The target is an OsmC family peroxiredoxin from Bacteroidota.

Target sequence: MTKVTANNGKENYLVEIHSPSGNRIIADEPEEKGGQDKGFSPKELLASALAACTSATVRIFCNRKEWDAKNVHVEIELVEEEGKTIFNRKLQLEGNLDETQRHTLLNVANACPIHKILTHAITVETTLV

Starting minibinder: GPAEDRRRKRRIRRAASNLMDIIMDEFAEFVRRALERGLADSADGREAQKLFIRIQGSENDILYDAENADEAARAYRRMKRLAREFRRVARKV

Predicted complex (target, then binder):
Amino acid sequence: MTKVTANNGKENYLVEIHSPSGNRIIADEPEEKGGQDKGFSPKELLASALAACTSATVRIFCNRKEWDAKNVHVEIELVEEEGKTIFNRKLQLEGNLDETQRHTLLNVANACPIHKILTHAITVETTLV
Amino acid sequence: GPAEDRRRKRRIRRAASNLMDIIMDEFAEFVRRALERGLADSADGREAQKLFIRIQGSENDILYDAENADEAARAYRRMKRLAREFRRVARKV
């Protein structure tokens, strides 16, 4: 089970988020949206989850196979359309990798757990406590 | 007891990791043939890719979500079934 706790004081967008083990991040919004740009926006945090998961999944595969991936670069763009959200993911691989290895890693990116979560039905259940 | 459960769970995790290493090599070979033959987007090519994703998911269940050896064993049986199906489908490509 994955859990985070988010707390806001009085600033409209400023949120402090903790993991159970004590990791901490700040969420906010840019000034043009009324925030102070002190942290990632909520949508940037969503994109970041996919970027991190993709990068780690590809890196772990490369390390297990001893493939020479010197850098795994991931860009995520969220594009919102009527009725759907598109995560455009660009994977750039630096290193001594042949064409087969590069295409294998493109498929490996699809195996990351966050990719699976985002491509299946999602339910949000809310309770007041 | 709890010590025996932990030891069995560790053995299942090691078996799953070993199977996954084999499947990773087989998947890379499947990709090589699929590219060579232009069949990555065929029905069989897409099915093999989906099966690989499901095999990875089963390993993740074993490594991160299983609370005891029985849960790990169920996930490992699923992983083995998916690996057999992957091999069957990948041979068509």

All structures and binding effects here were computed, not measured, and reflect how a prediction judged the interface.

## Mutant 1: F52→L

In the binder's second helix, F52 rested against target V108. Its replacement with leucine sharply weakened predicted affinity, so the starting design remained the incumbent. The mutant could not be placed reliably on the target; perhaps leucine could not fill the space of the aromatic ring.

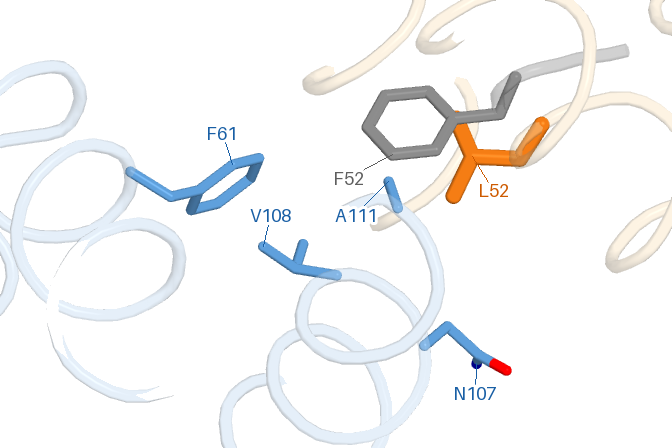
F52→L near target F61 and V108, with the old side chain gray, the new one orange and target residues blue. Throughout, dashed lines are the polar contacts of just the one model drawn; the text goes by what most predictions agree on, which may be fewer bonds.

## Mutant 2: F27→G and R32→M

On the binder's first helix, F27 touched target T104 and N107, while R32 touched target T100. Predicted affinity fell far below the incumbent's. No dependable bound structure emerged. Glycine removes the ring and tends to destabilize helices, but either replacement could be responsible.

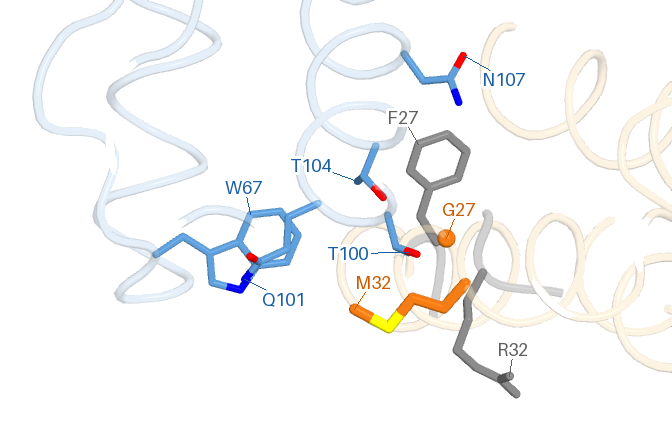
F27→G and R32→M near target T100, T104 and N107.

## Mutant 3: L35→V

Binder L35, in the first helix, leaned on target H103. Valine reduced modelled target engagement. The contact survived, though the shorter side chain may have covered the histidine less well.

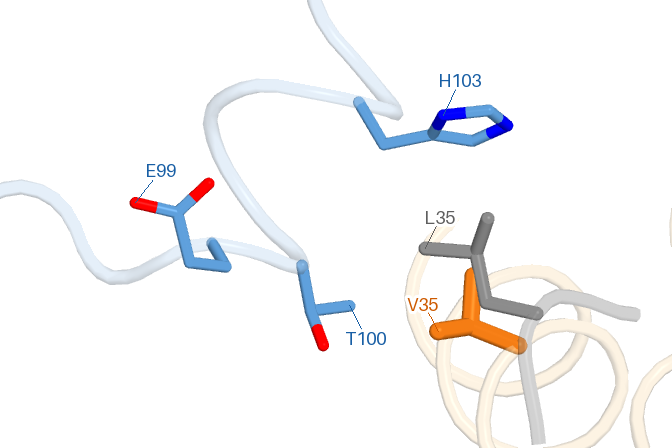
L35→V beside target E99, T100 and H103.

## Mutant 4: Q56→M

Q56, in the binder's second helix, lay against target A111. The methionine variant showed far better predicted binding and became the incumbent. M56 kept that contact and also reached target V108, while binder Q49 gained a hydrogen bond to target N107. A flexible, nonpolar side chain probably suited this greasy patch better than an amide.

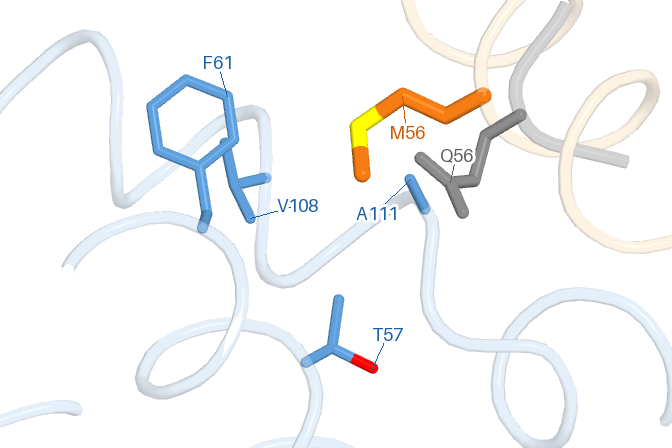
Q56→M among target F61, V108 and A111.

## Mutant 5: I53→T

One turn away, binder I53 touched target N110 and A111. Threonine left predicted affinity about the same and was not kept. It met both residues, suggesting that this partly polar spot could tolerate a hydroxyl.

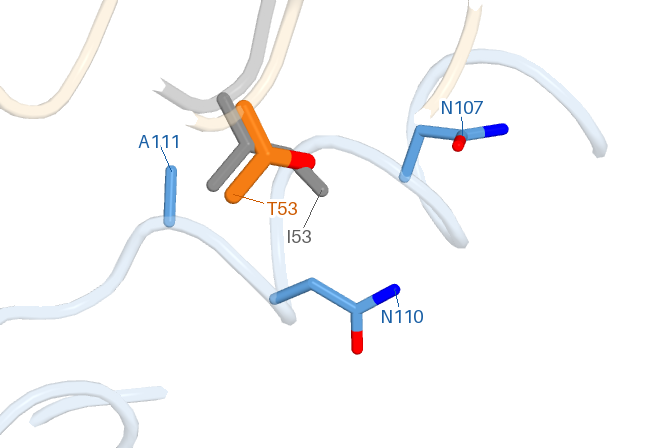
I53→T near target N107, N110 and A111.

## Mutant 6: R54→Q

The binder's neighboring R54 had no consistent partner on the target. With glutamine, computed affinity stayed level with the incumbent's, and arginine was retained. Q54 found no partner either, which likely explains the indifference.

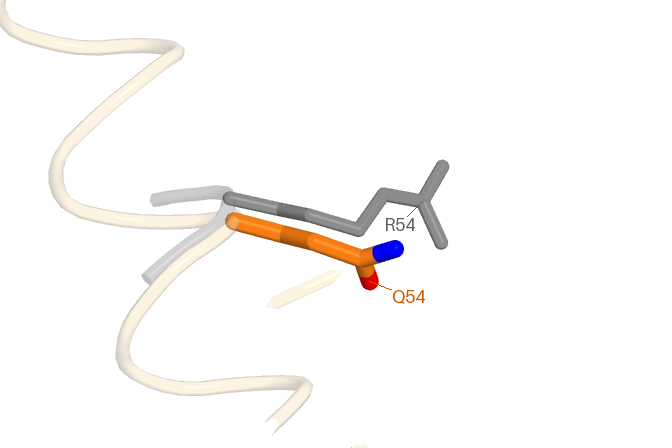
R54→Q, with no target residue close enough to draw.

## Mutant 7: M20→Y and V31→T

In the first helix, binder M20 met target R64, and binder V31 met target T100. Together, these replacements greatly reduced predicted engagement. Both contacts persisted and T31 added target H103, but binder Q49 lost its hydrogen bond to target N107, and binder F52 left target V108. Added bulk or polarity may have shifted the binder.

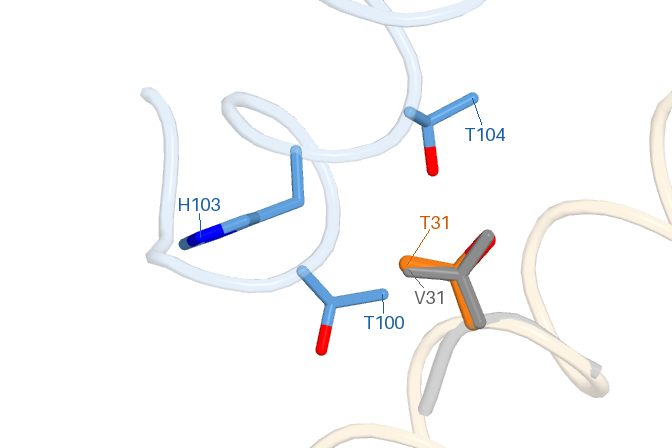
V31→T beside target T100, H103 and T104.

## Mutant 8: F52→V and I53→V

In the incumbent, F52 nestled against target F61 and V108, and I53 against target N110 and A111. The double mutant showed poorer predicted binding. Binder V53 kept its partners, whereas V52 had no lasting contact, making the missing ring the likelier cause.

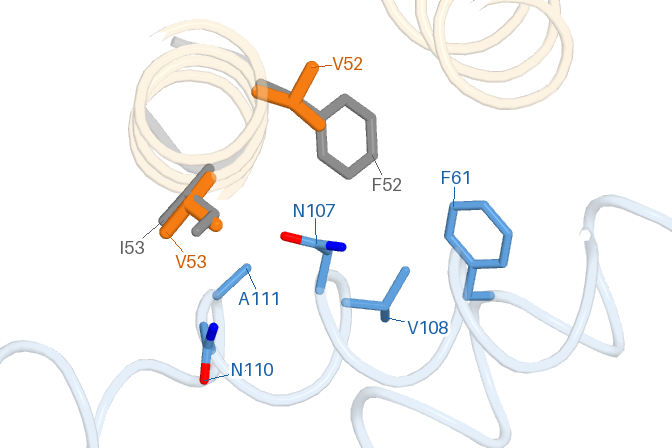
F52→V and I53→V near target F61, V108, N110 and A111.

## Mutant 9: M24→Q

M24, in the binder's first helix, lay across target F61, R64 and K65. Glutamine weakened predicted affinity. It touched all three and added a hydrogen bond to K65, although binder A28 lost target W67. The target's ring and the hydrocarbon stems of its arginine and lysine probably preferred a nonpolar neighbor.

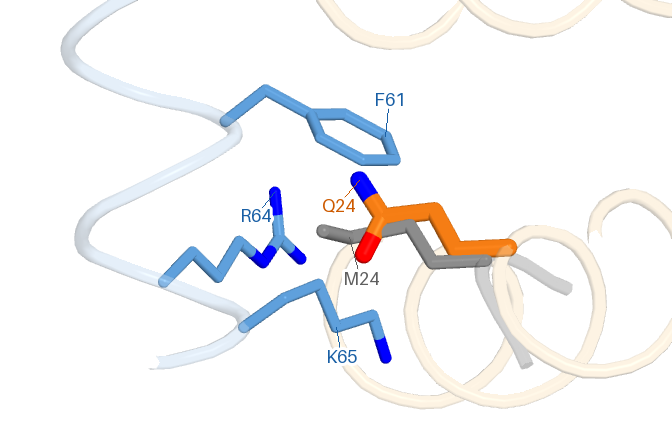
M24→Q against target F61, R64 and K65.

## Mutant 10: M24→E and Q49→E

Glutamate replaced both binder M24, at that same patch, and the second helix's Q49, which hydrogen-bonded to target N107. Expected affinity declined from the incumbent's. E24 formed salt bridges with target R64 and K65, and E49 bonded to target H103 and N107. However, binder S17, M20 and D21 lost interactions with R64, so the new charge pairs may have displaced useful ones.

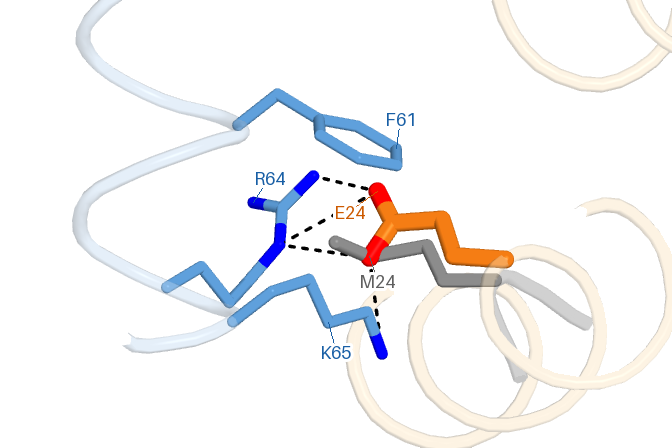
M24→E against target F61, R64 and K65.

## Mutant 11: V31→Q and R32→L

Binder V31 sat on target T100, which binder R32 only grazed. Modelled engagement dropped steeply with this pair. Q31 switched to target H103, L32 stayed marginal, and the binder lost both A28's contact with target W67 and Q49's hydrogen bond to target N107. Polarity at position 31 is a possible cause, but it was not tested alone.

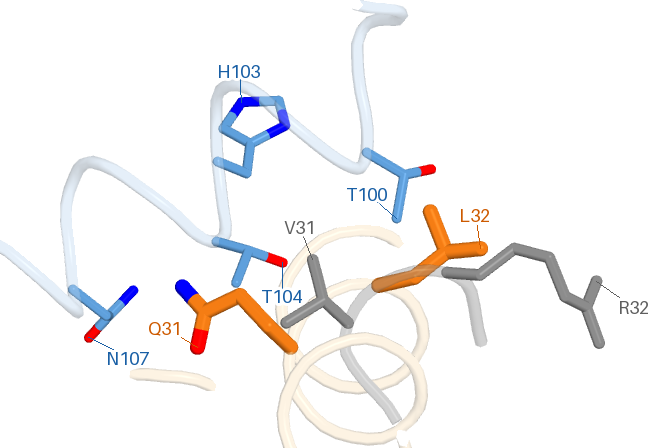
V31→Q and R32→L near target T100, H103 and T104.

## Mutant 12: I53→V

This time binder I53, next to target N110 and A111, became valine on its own. The variant showed better predicted binding and took over as incumbent. Its partners were unchanged, and binder Q49 gained a hydrogen bond to target H103. That bond also appeared with threonine, so the contacts don't explain the gain. The result did point to F52→V as the liability in mutant 8.

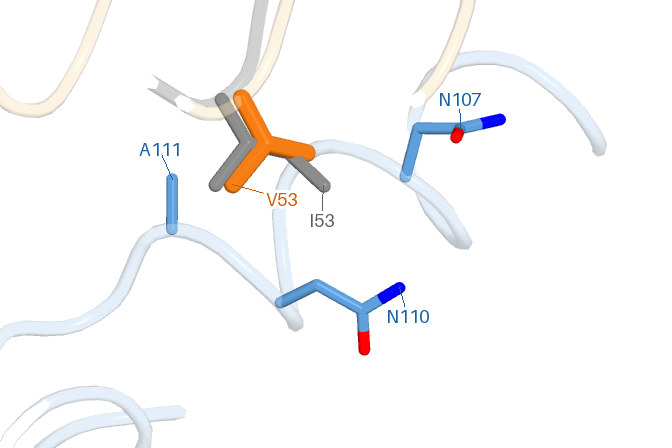
I53→V near target N107, N110 and A111.

## Mutant 13: F52→L

Leucine again replaced binder F52, which now touched target F61 and V108. Predicted affinity weakened drastically. L52 merely brushed target N107 and V108, suggesting that the ring's reach still mattered with M56 and V53 in place.

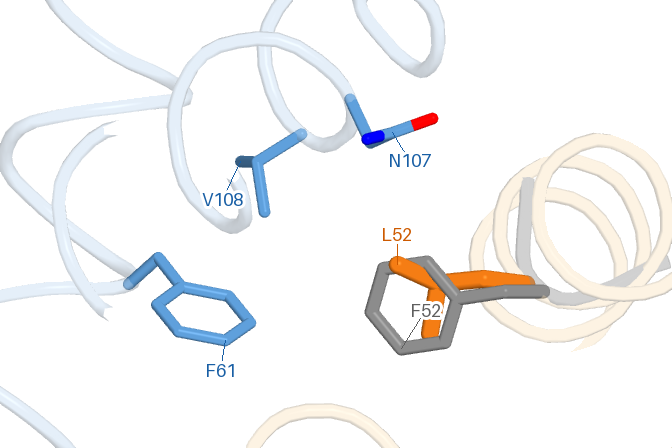
F52→L beside target F61, N107 and V108.

## Mutant 14: M20→L and G45→A

Binder M20 rested on target R64, while G45, in the binder's second helix, made no regular contact. Computed affinity fell below the incumbent's. L20 still met R64 and A45 remained unpartnered, but binder Q49 lost its hydrogen bonds and binder F52 lost target F61. Either replacement might have nudged the second helix.

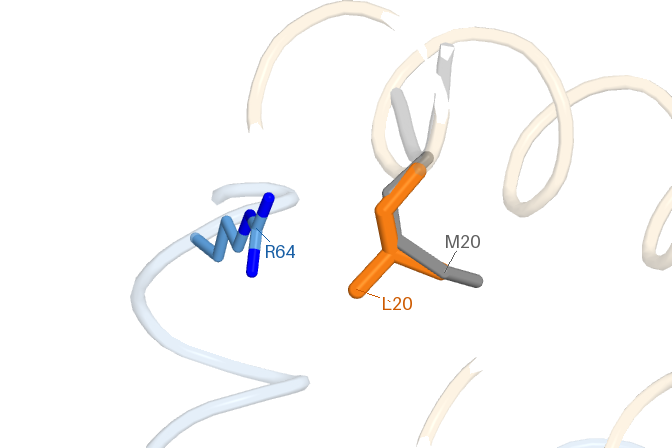
M20→L beside target R64.

## Mutant 15: A28→V and A40→Y

A28, in the binder's first helix, touched target W67, and A40, in the binder's loop, skimmed target H103. The pair improved predicted engagement and was carried forward. V28 stayed on W67, while Y40 settled against H103 and hydrogen-bonded to target N107. Either larger side chain may have helped, outweighing losses such as binder F52's contact with target F61.

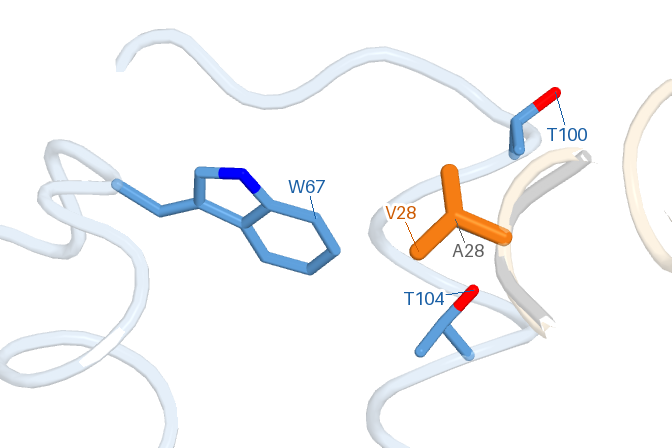
A28→V near target W67, T100 and T104.

## Mutant 16: V31→L

Binder V31 still rested on target T100. The leucine variant showed essentially unchanged predicted binding and was not adopted. L31 reached target H103 and T104 instead, while binder R32 lost T100 and binder Y40 lost its bond to target N107. The gains and losses may have cancelled.

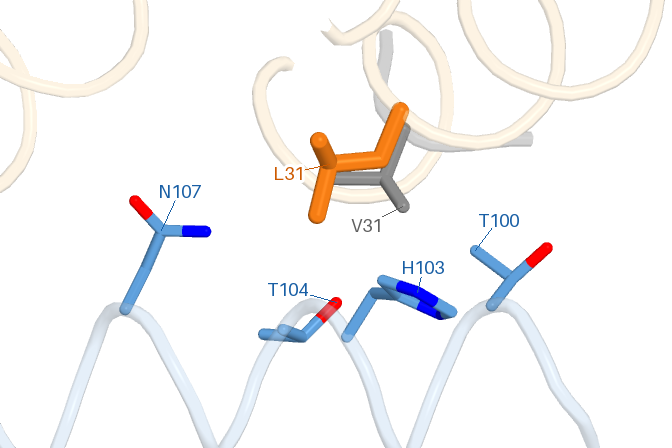
V31→L among target T100, H103, T104 and N107.

## What this target wants

The best design carried Q56→M, I53→V, A28→V and A40→Y, and was predicted to bind far better than the start, with a confidently modelled interface.

Final sequence: GPAEDRRRKRRIRRAASNLMDIIMDEFVEFVRRALERGLYDSADGREAQKLFVRIMGSENDILYDAENADEAARAYRRMKRLAREFRRVARKV

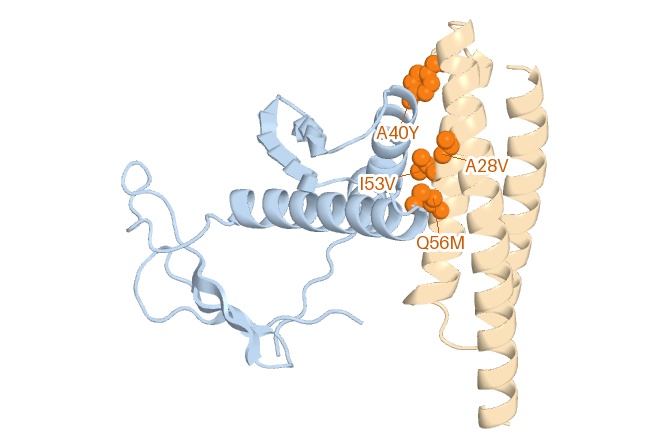
The final complex, with the target pale blue, the binder pale orange and side chains that differ from the start as orange spheres.

The predictions favor nonpolar packing around target F61, V108 and A111: methionine at binder positions 24 and 56, valine at 53, and phenylalanine at 52, although that ring was not a steady contact in the final model. They also favor binder L35 against target H103 and, as a pair, binder V28 on target W67 with binder Y40 at target H103 and N107. Binder D21, D25 and E59 supplied salt bridges to target R64 and K65, but were never varied.

They disfavor shrinking binder F52 or L35, or trading M24 for a polar side chain, even one that adds a hydrogen bond. Removing binder F27's ring, replacing M20 and making position 31 polar also look risky, though each was tried only alongside another replacement.